Client: The target is a DUF2971 domain-containing protein from Enterobacterales.

Target sequence: MNLYNCEKIKFSYTPSSIEELRDALQKKVDLDELNQLNVGIFDFNALFESTDMRIPQIYRSKHGLKALFFPCRTTQGTVMVSNIQDGWYTLCYQLSKLISHGVYLFQLDEGRSADIMNAFFYMEGKESIYKERVVYSMTDPRWKFYQKGDKLWFENEHYYTNRVIRKRMNKEILTEYCGQLNLDIKSDDFWSINGETILFIRAHNRQA

Starting minibinder: EKELLELDEDALEEIREFVDDSGDKHKIDKDIVYRIIRLHYKPSSRDFRFAINEDGKIRRFKSLDELLDFL

Folding the sequences together gives this model.
């Protein structure tokens, strides 16, 4: 299942190993009984309630917040995909404070609907100092561009001066930036999960 | 004239997860909560109010602090 071919996709990447992520996620399990860590061989069917990925089910789950972590094929790092509409931004934020490397969150959009956002986030919690880089173009309801934080080494700031706001950040630019990180996100192999994975689940609180 | 945002289950549960992880509602980074809201709803500013619809029962909040106290 090649998620790059979906109209909208959110995923995260960190240079940290899946073993380091297991240790970080275990700390969250220890702090809250709603969190569950499952180590095994899982695929994207664990995230979605439909087997047809042409249906945009990735953004909804009535049965909890879910994240699938799997080793990146082209780096020593880890990829994460979630069933949450924003790619589970808070998990990325929290992990950035627990692991030795920063966390990227990418949000890619083909731009075929009225509600469009193409974005990347980089979150890093080194030495008790949190820093964030954000760049996006989105509709709201008109096109808006936003950036915050210090430019990362792979960015091309010329894109951000385009008079057409939607061209300042888009799926093609995000794919190029991923390529600079050795993430071949167009390839079937990048999304071909092989080996041990982590399925992290947070159950809904049903008391409220 | 504040915009009223009705929070759905996905956004609420992500905010609740963040509050629980922080351990202390009074020390949470509100910029992160506003980021969650922006990613789910794309409001034009931070000047808005919140509502929750629980089985047809609408609950309104005057501020982010009031919402966080509820959670």
């Amino acid at each position: 299942m090649n998620l790059y071919n979906c109209e909208k996709i959110k995923f995260s990447y960190t240079p940290s190993s899946i073993e380091e992520l297991r240790d970080a996620l275990q700390k969250k399990v220890d702090l809250d009984e709603l969190n569950q860590l499952n180590v095994g061989i899982f695929d994207f069917n664990a995230l979605f309630e439909s087997t047809d990925m042409r249906i945009p089910q990735i953004y909804r789950s009535k049965h909890g917040l879910k994240a699938l972590f799997f080793p990146c094929r082209t780096t020593q790092g880890t990829v994460m995909v979630s069933n949450i509409q924003d790619g589970w931004y808070t998990l990325c934020y929290q992990l950035s404070k627990l692991i030795s490397h920063g966390v990227y969150l990418f949000q890619l959009d083909e731009g075929r609907s009225a509600d469009i956002m193409n974005a990347f986030f980089y979150m890093e919690g080194k030495e008790s100092i949190y820093k964030e880089r954000v760049v996006y173009s989105m509709t709201d309801p008109r096109w808006k561009f936003y950036q915050k934080g210090d430019k990362l080494w792979f960015e091309n700031e010329h894109y951000y001066t385009n008079r057409v706001i939607r061209k300042r950040m888009n799926k093609e630019i995000l794919t190029e930036y991923c390529g600079q990180l050795n993430l071949d996100i167009k390839s079937d192999d990048f999304w071909s999960i092989n080996g041990e994975t982590i399925l992290f689940i947070r159950a809904h609180n049903r008391q409220a | 004239e504040k915009e009223l945002l009705e929070l759905d289950e996905d956004a609420l549960e992500e905010i609740r997860e963040f509050v629980d992880d922080s351990g202390d509602k009074h020390k949470i980074d509100k910029d992160i909560v506003y980021r969650i809201i922006r990613l789910h709803y794309k409001p034009s500013s931070r000047d808005f109010r919140f509502a929750i619809n629980e089985d047809g029962k609408i609950r309104r909040f005057k501020s982010l602090d009031e919402l966080l106290d509820f959670l």

Consultant: All structures and binding effects discussed here are computed predictions, not measurements.

Client: What does Glu14Tyr/Leu39Lys do to the binder?

Consultant: Predicted affinity decreases sharply. Glu14, in helix 1, hydrogen-bonds to target Thr90 and the backbone of Tyr89 and Thr90. Leu39, in helix 2, rests against target Asp86, Tyr89, Met117 and Phe121. The variant has no reliable bound structure. Tyrosine may fail to replace the carboxylate's hydrogen bonds, and lysine would bring charge into a largely nonpolar patch, but their effects cannot be separated.

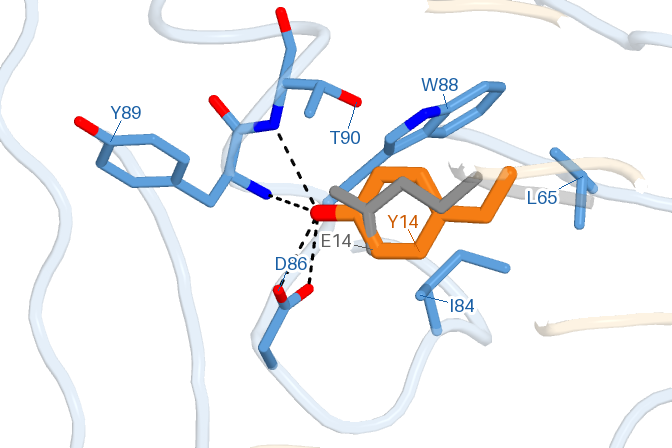
Glu14Tyr near target Trp88, Tyr89 and Thr90, with the old side chain gray, the new one orange and target residues blue. The close-ups each come from a single predicted structure, whose polar contacts are dashed; only those that persist from model to model count as bonds in the text.

Client: What about Ile32Arg?

Consultant: This is expected to be a much weaker binder. Ile32, in helix 2, lies against the target's Tyr89 and Tyr93 rings. With arginine, the binder's placement becomes uncertain, suggesting that this aromatic surface prefers a compact hydrocarbon to a long, charged side chain.

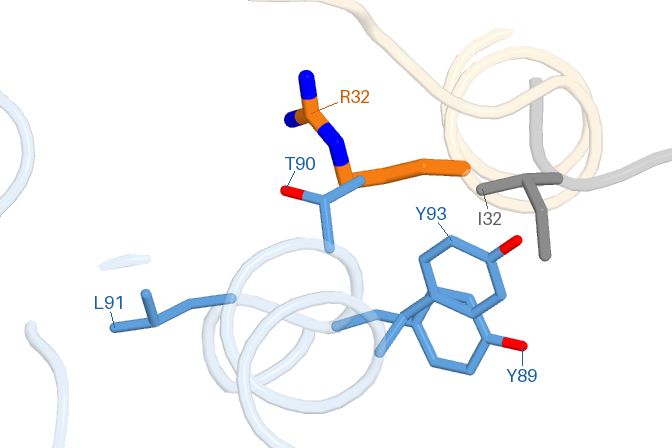
Ile32Arg overlaid on the earlier design's pose, beside target Tyr89 and Tyr93.

Client: And Ile32Ala/Ile36Asp?

Consultant: The pair is predicted to diminish binding greatly, and no dependable complex emerges. The two isoleucines sit one helical turn apart and together cover target Tyr89, Thr90 and Tyr93. Alanine would shrink that cover, while aspartate would be costly to shield from water. Either could be responsible.

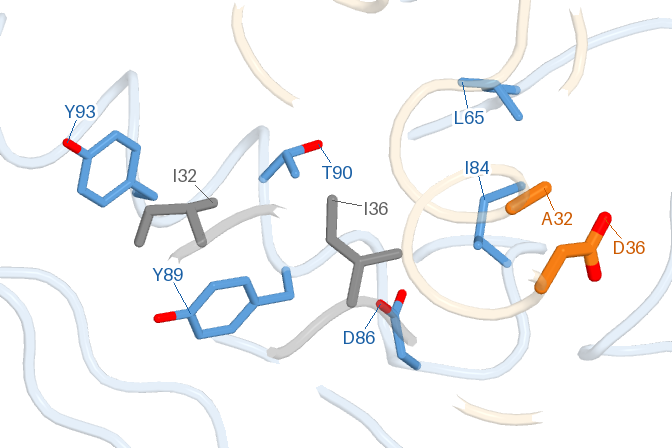
Ile32Ala/Ile36Asp overlaid on the earlier design's pose, with target Tyr89, Thr90 and Tyr93.

Client: How does Lys42Tyr fare?

Consultant: It is expected to reduce affinity severely. Lys42, in the loop after helix 2, forms a salt bridge with target Asp115, hydrogen-bonds to the Ile116 backbone and touches Met117, Met138 and Asp140. Tyrosine's contacts cannot be assigned, but a neutral, rigid ring probably cannot replace a flexible chain ending in a positive charge.

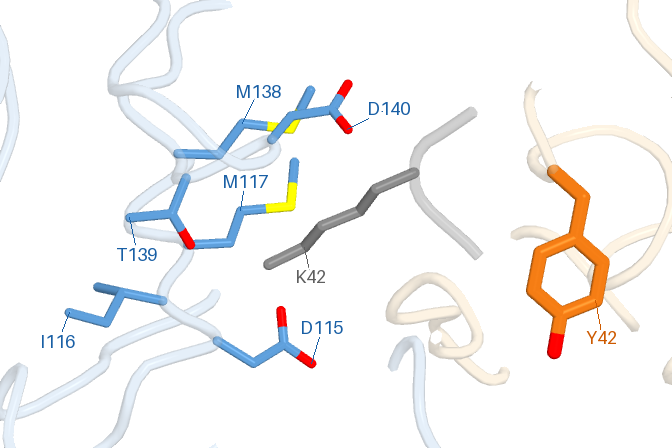
Lys42Tyr overlaid on the earlier design's pose, near target Asp115, Met117 and Asp140.

Client: What happens with Arg38Asn/Glu54Ser?

Consultant: Predicted affinity decreases steeply, leaving the binding mode unclear. Arg38, in helix 2, hydrogen-bonds to target Tyr136, which the shorter asparagine may not reach. Glu54, in the binder's second strand, has no lasting target contact, although an indirect effect of replacing it remains possible.

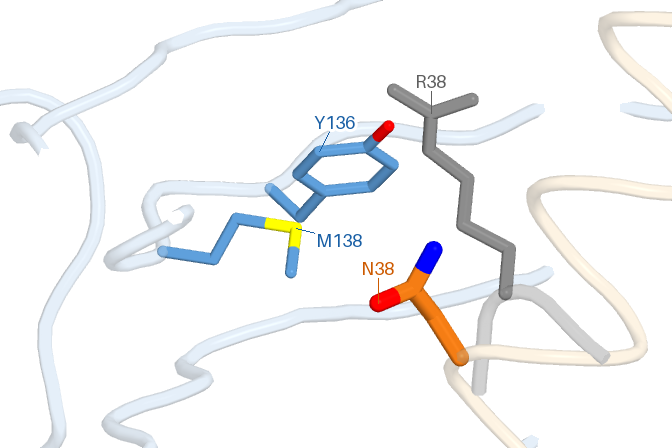
Arg38Asn beside target Tyr136 and Met138.

Client: What does Ile36Asn do?

Consultant: It is predicted to diminish binding greatly. Ile36 sits against target Thr90, and the variant cannot be placed reliably. Asparagine is similar in size but polar, so this position seems to need nonpolar character. That also fits the earlier variant containing aspartate here.

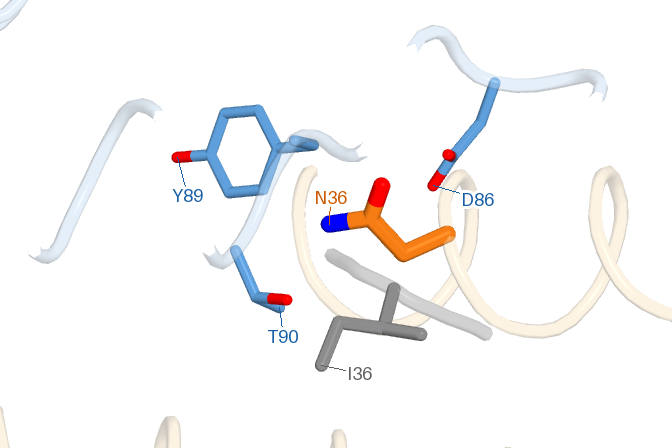
Ile36Asn with target Asp86, Tyr89 and Thr90.

Client: How about Phe18Trp/Arg35Ser?

Consultant: This variant is expected to be a weaker binder. In helix 1, Trp18 keeps phenylalanine's contacts with target Thr90 and Tyr93. In helix 2, Ser35 gives up arginine's salt bridge to target Glu132, its hydrogen bond to Tyr89 and its packing against Tyr89 and Phe121. Those losses are the likelier cause, though neither substitution is isolated. New contacts elsewhere, including a hydrogen bond from the binder's His40 backbone to target Gln85, apparently do not compensate.

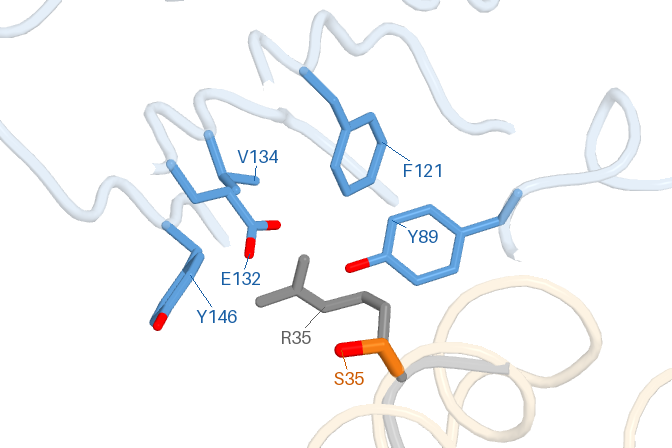
Arg35Ser among target Tyr89, Phe121 and Glu132.

Client: And Arg38Lys/Lys42Tyr?

Consultant: The pair is expected to reduce affinity drastically, with no trustworthy bound arrangement. Lys38 keeps the positive charge but may miss the hydrogen bond to target Tyr136, and Tyr42 cannot form the salt bridge to target Asp115. Because Lys42Tyr alone already carries a large predicted penalty, this says little about lysine at position 38.

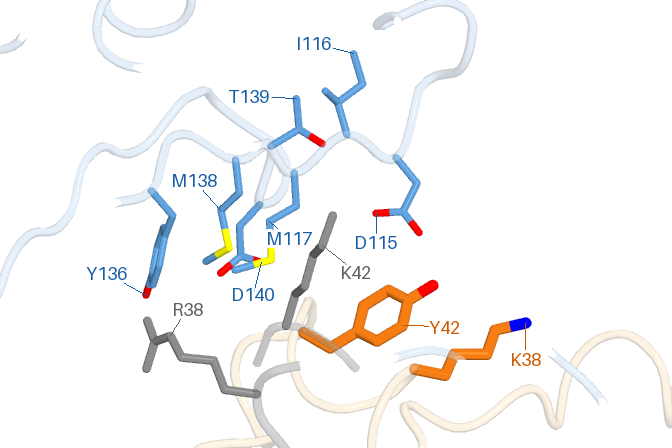
Arg38Lys/Lys42Tyr overlaid on the earlier design's pose, with target Asp115, Tyr136 and Met138.

Client: What comes of Lys42Ala/Glu54Lys?

Consultant: Predicted affinity decreases greatly, and the complex is again uncertain. Alanine has neither the charge to pair with target Asp115 nor lysine's reach along Met117 and Met138. Together with the tyrosine variants, this suggests that Lys42 itself matters, although reversing the charge at binder position 54, outside the interface, could contribute.

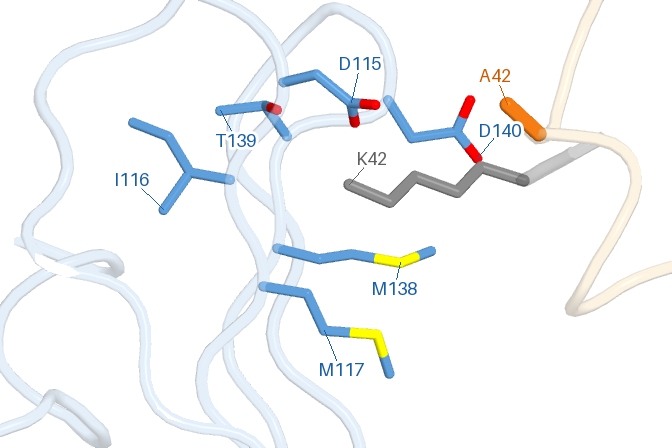
Lys42Ala overlaid on the earlier design's pose, near target Asp115, Met117 and Met138.

Client: What does Phe18Leu do?

Consultant: It is expected to enhance affinity over the starting design. Phenylalanine touches target Thr90 and Tyr93, whereas leucine here retains only Tyr93, and the backbone of binder Glu17 gains a hydrogen bond to target Gln94. A smaller hydrophobic side chain may let helix 1 settle more comfortably. This becomes the best design so far, and Leu18 is carried forward.

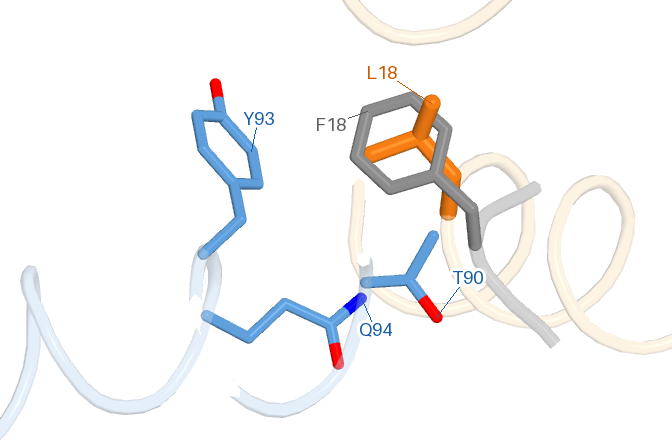
Phe18Leu beside target Thr90, Tyr93 and Gln94.

Client: On that background, what about Arg35Trp?

Consultant: Predicted affinity decreases. Tryptophan spreads across target Tyr89, Phe121, Val134, Tyr136 and Tyr146, but loses arginine's salt bridge to Glu132 and hydrogen bond to Tyr89. The backbone hydrogen bond from binder Glu17 also disappears. Broader packing seems a poor trade for these polar interactions.

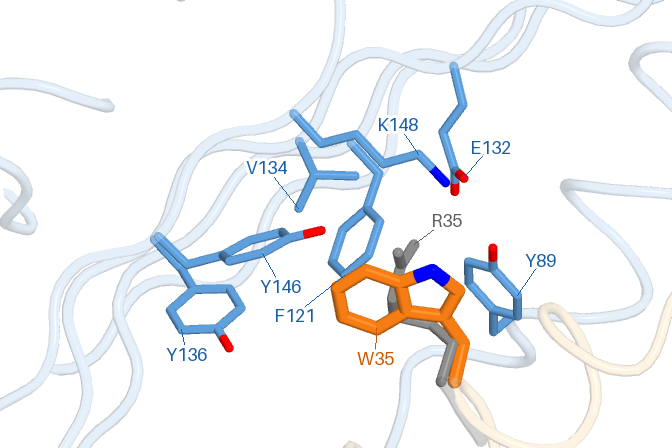
Arg35Trp among target Tyr89, Phe121, Glu132 and Tyr146.

Client: And Arg35Tyr?

Consultant: It is expected to be a far weaker binder than the best design so far. Tyrosine contacts target Tyr89, Phe121, Val134 and Tyr146, and hydrogen-bonds to Tyr146. Like serine and tryptophan, it lacks the salt bridge to target Glu132, which points to the value of a positive charge. The contacts do not explain why it fares worse than tryptophan.

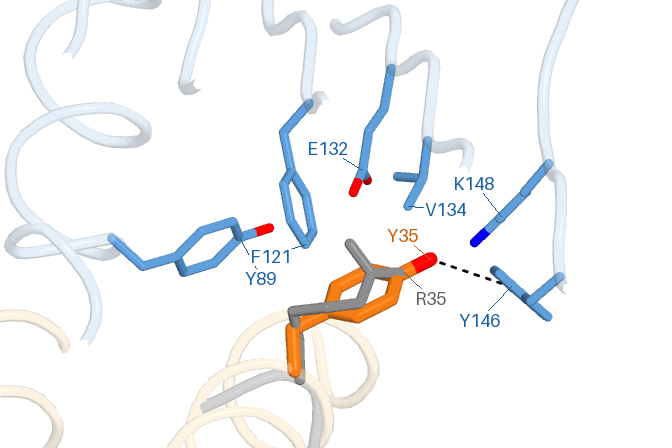
Arg35Tyr with target Tyr89, Glu132, Val134 and Tyr146.

Client: How does Asp21Glu compare?

Consultant: Predicted affinity is essentially unchanged. Either acid at this helix 1 position pairs with target Lys28. The longer glutamate hydrogen-bonds to target Asn35 and Gln94, but also approaches the target's negatively charged Asp32, and binder Glu17 loses its backbone hydrogen bond. The gains and losses may cancel, and Asp21 stays.

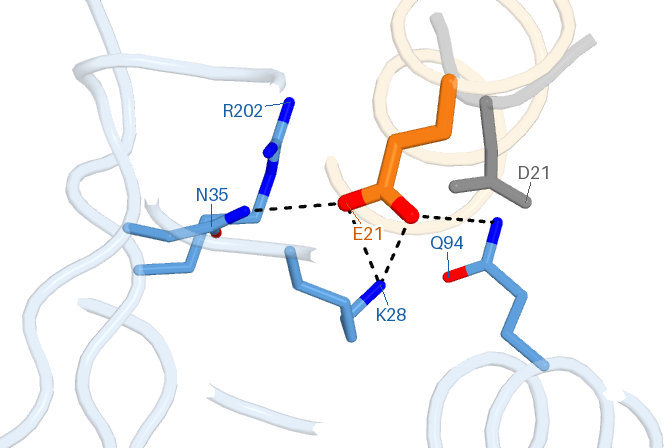
Asp21Glu near target Lys28, Asn35 and Gln94.

Client: What happens with Asp20Ser/Pro43Lys?

Consultant: The pair is predicted to boost binding. Asp20, in helix 1, forms a salt bridge with target Arg202 but lies near the like charge of target Asp32. Serine gives up the bridge and turns that likely repulsion into a hydrogen bond. In the loop, Pro43 has no persistent contact, and Lys43 only grazes target Met138 and Asp140.

Nearby, binder Lys42 gains packing against target Asp115 and Met117. Binder Arg38 gains packing against target Tyr136 but loses a salt bridge to Asp140, and binder Arg35 loses its hydrogen bond to target Tyr89. Relieved repulsion, a loop freed from proline's constraint, or both could explain the result. Both substitutions join the best design so far.

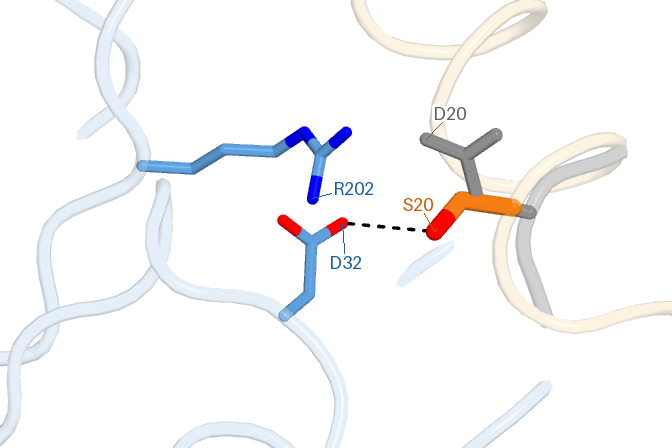
Asp20Ser with target Asp32 and Arg202.

Client: What about Tyr34Leu?

Consultant: It is expected to reduce affinity, so Tyr34 stays. Neither side chain at this helix 2 position steadily touches the target. Elsewhere, binder Glu14 and Arg38 lose packing against target Ile84 and Met138 respectively, while binder Ser44 gains contact with target Asp140. Tyrosine may support the binder's own shape, but direct contacts do not explain the outcome.

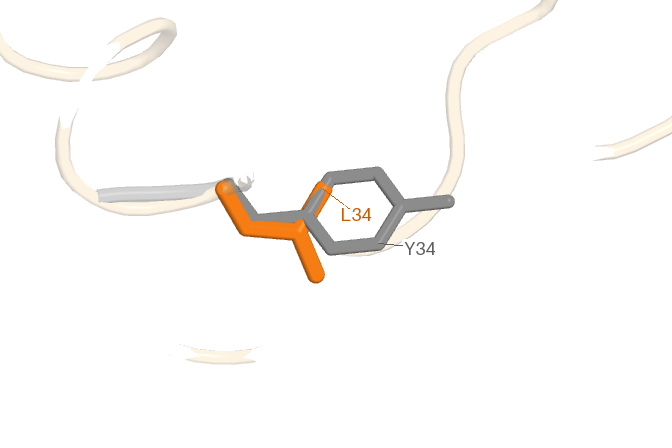
Tyr34Leu, with no target residue close enough to be drawn.

Client: Which design comes out best overall?

Consultant: The one carrying Phe18Leu/Asp20Ser/Pro43Lys, which is expected to be a much stronger binder than the starting design and has a confidently predicted interface.

Final sequence: EKELLELDEDALEEIRELVSDSGDKHKIDKDIVYRIIRLHYKKSSRDFRFAINEDGKIRRFKSLDELLDFL

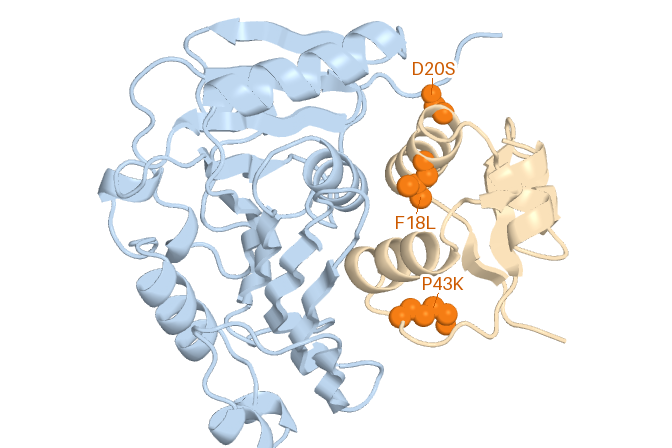
The final complex, with the target pale blue, the binder pale orange and the Phe18Leu/Asp20Ser/Pro43Lys side chains as orange spheres.

Client: So what does this target want from a binder?

Consultant: The predictions favor two helices presenting aliphatic side chains: Leu18, Ile32 and Ile36 against target Tyr89, Thr90 and Tyr93, with Leu39 reaching toward target Met117 and Phe121.

Around that core, they favor matched polar groups. On helix 1, Glu14 hydrogen-bonds to the target backbone, acids at 17 and 21 pair with target Lys28, and neutral Ser20 faces target Asp32, though its benefit is seen only together with Lys43. On helix 2 and the following loop, long positive side chains suit the target: Arg35 for its Glu132, Lys42 near its Asp115 and, less certainly, Arg38 for its Tyr136.

The predictions argue against polar or charged residues at binder positions 32 and 36, and probably 39, and against exchanging Arg35 or Lys42 for aromatic rings, even where packing increases. They also favor keeping Tyr34, since a residue can matter without touching the target.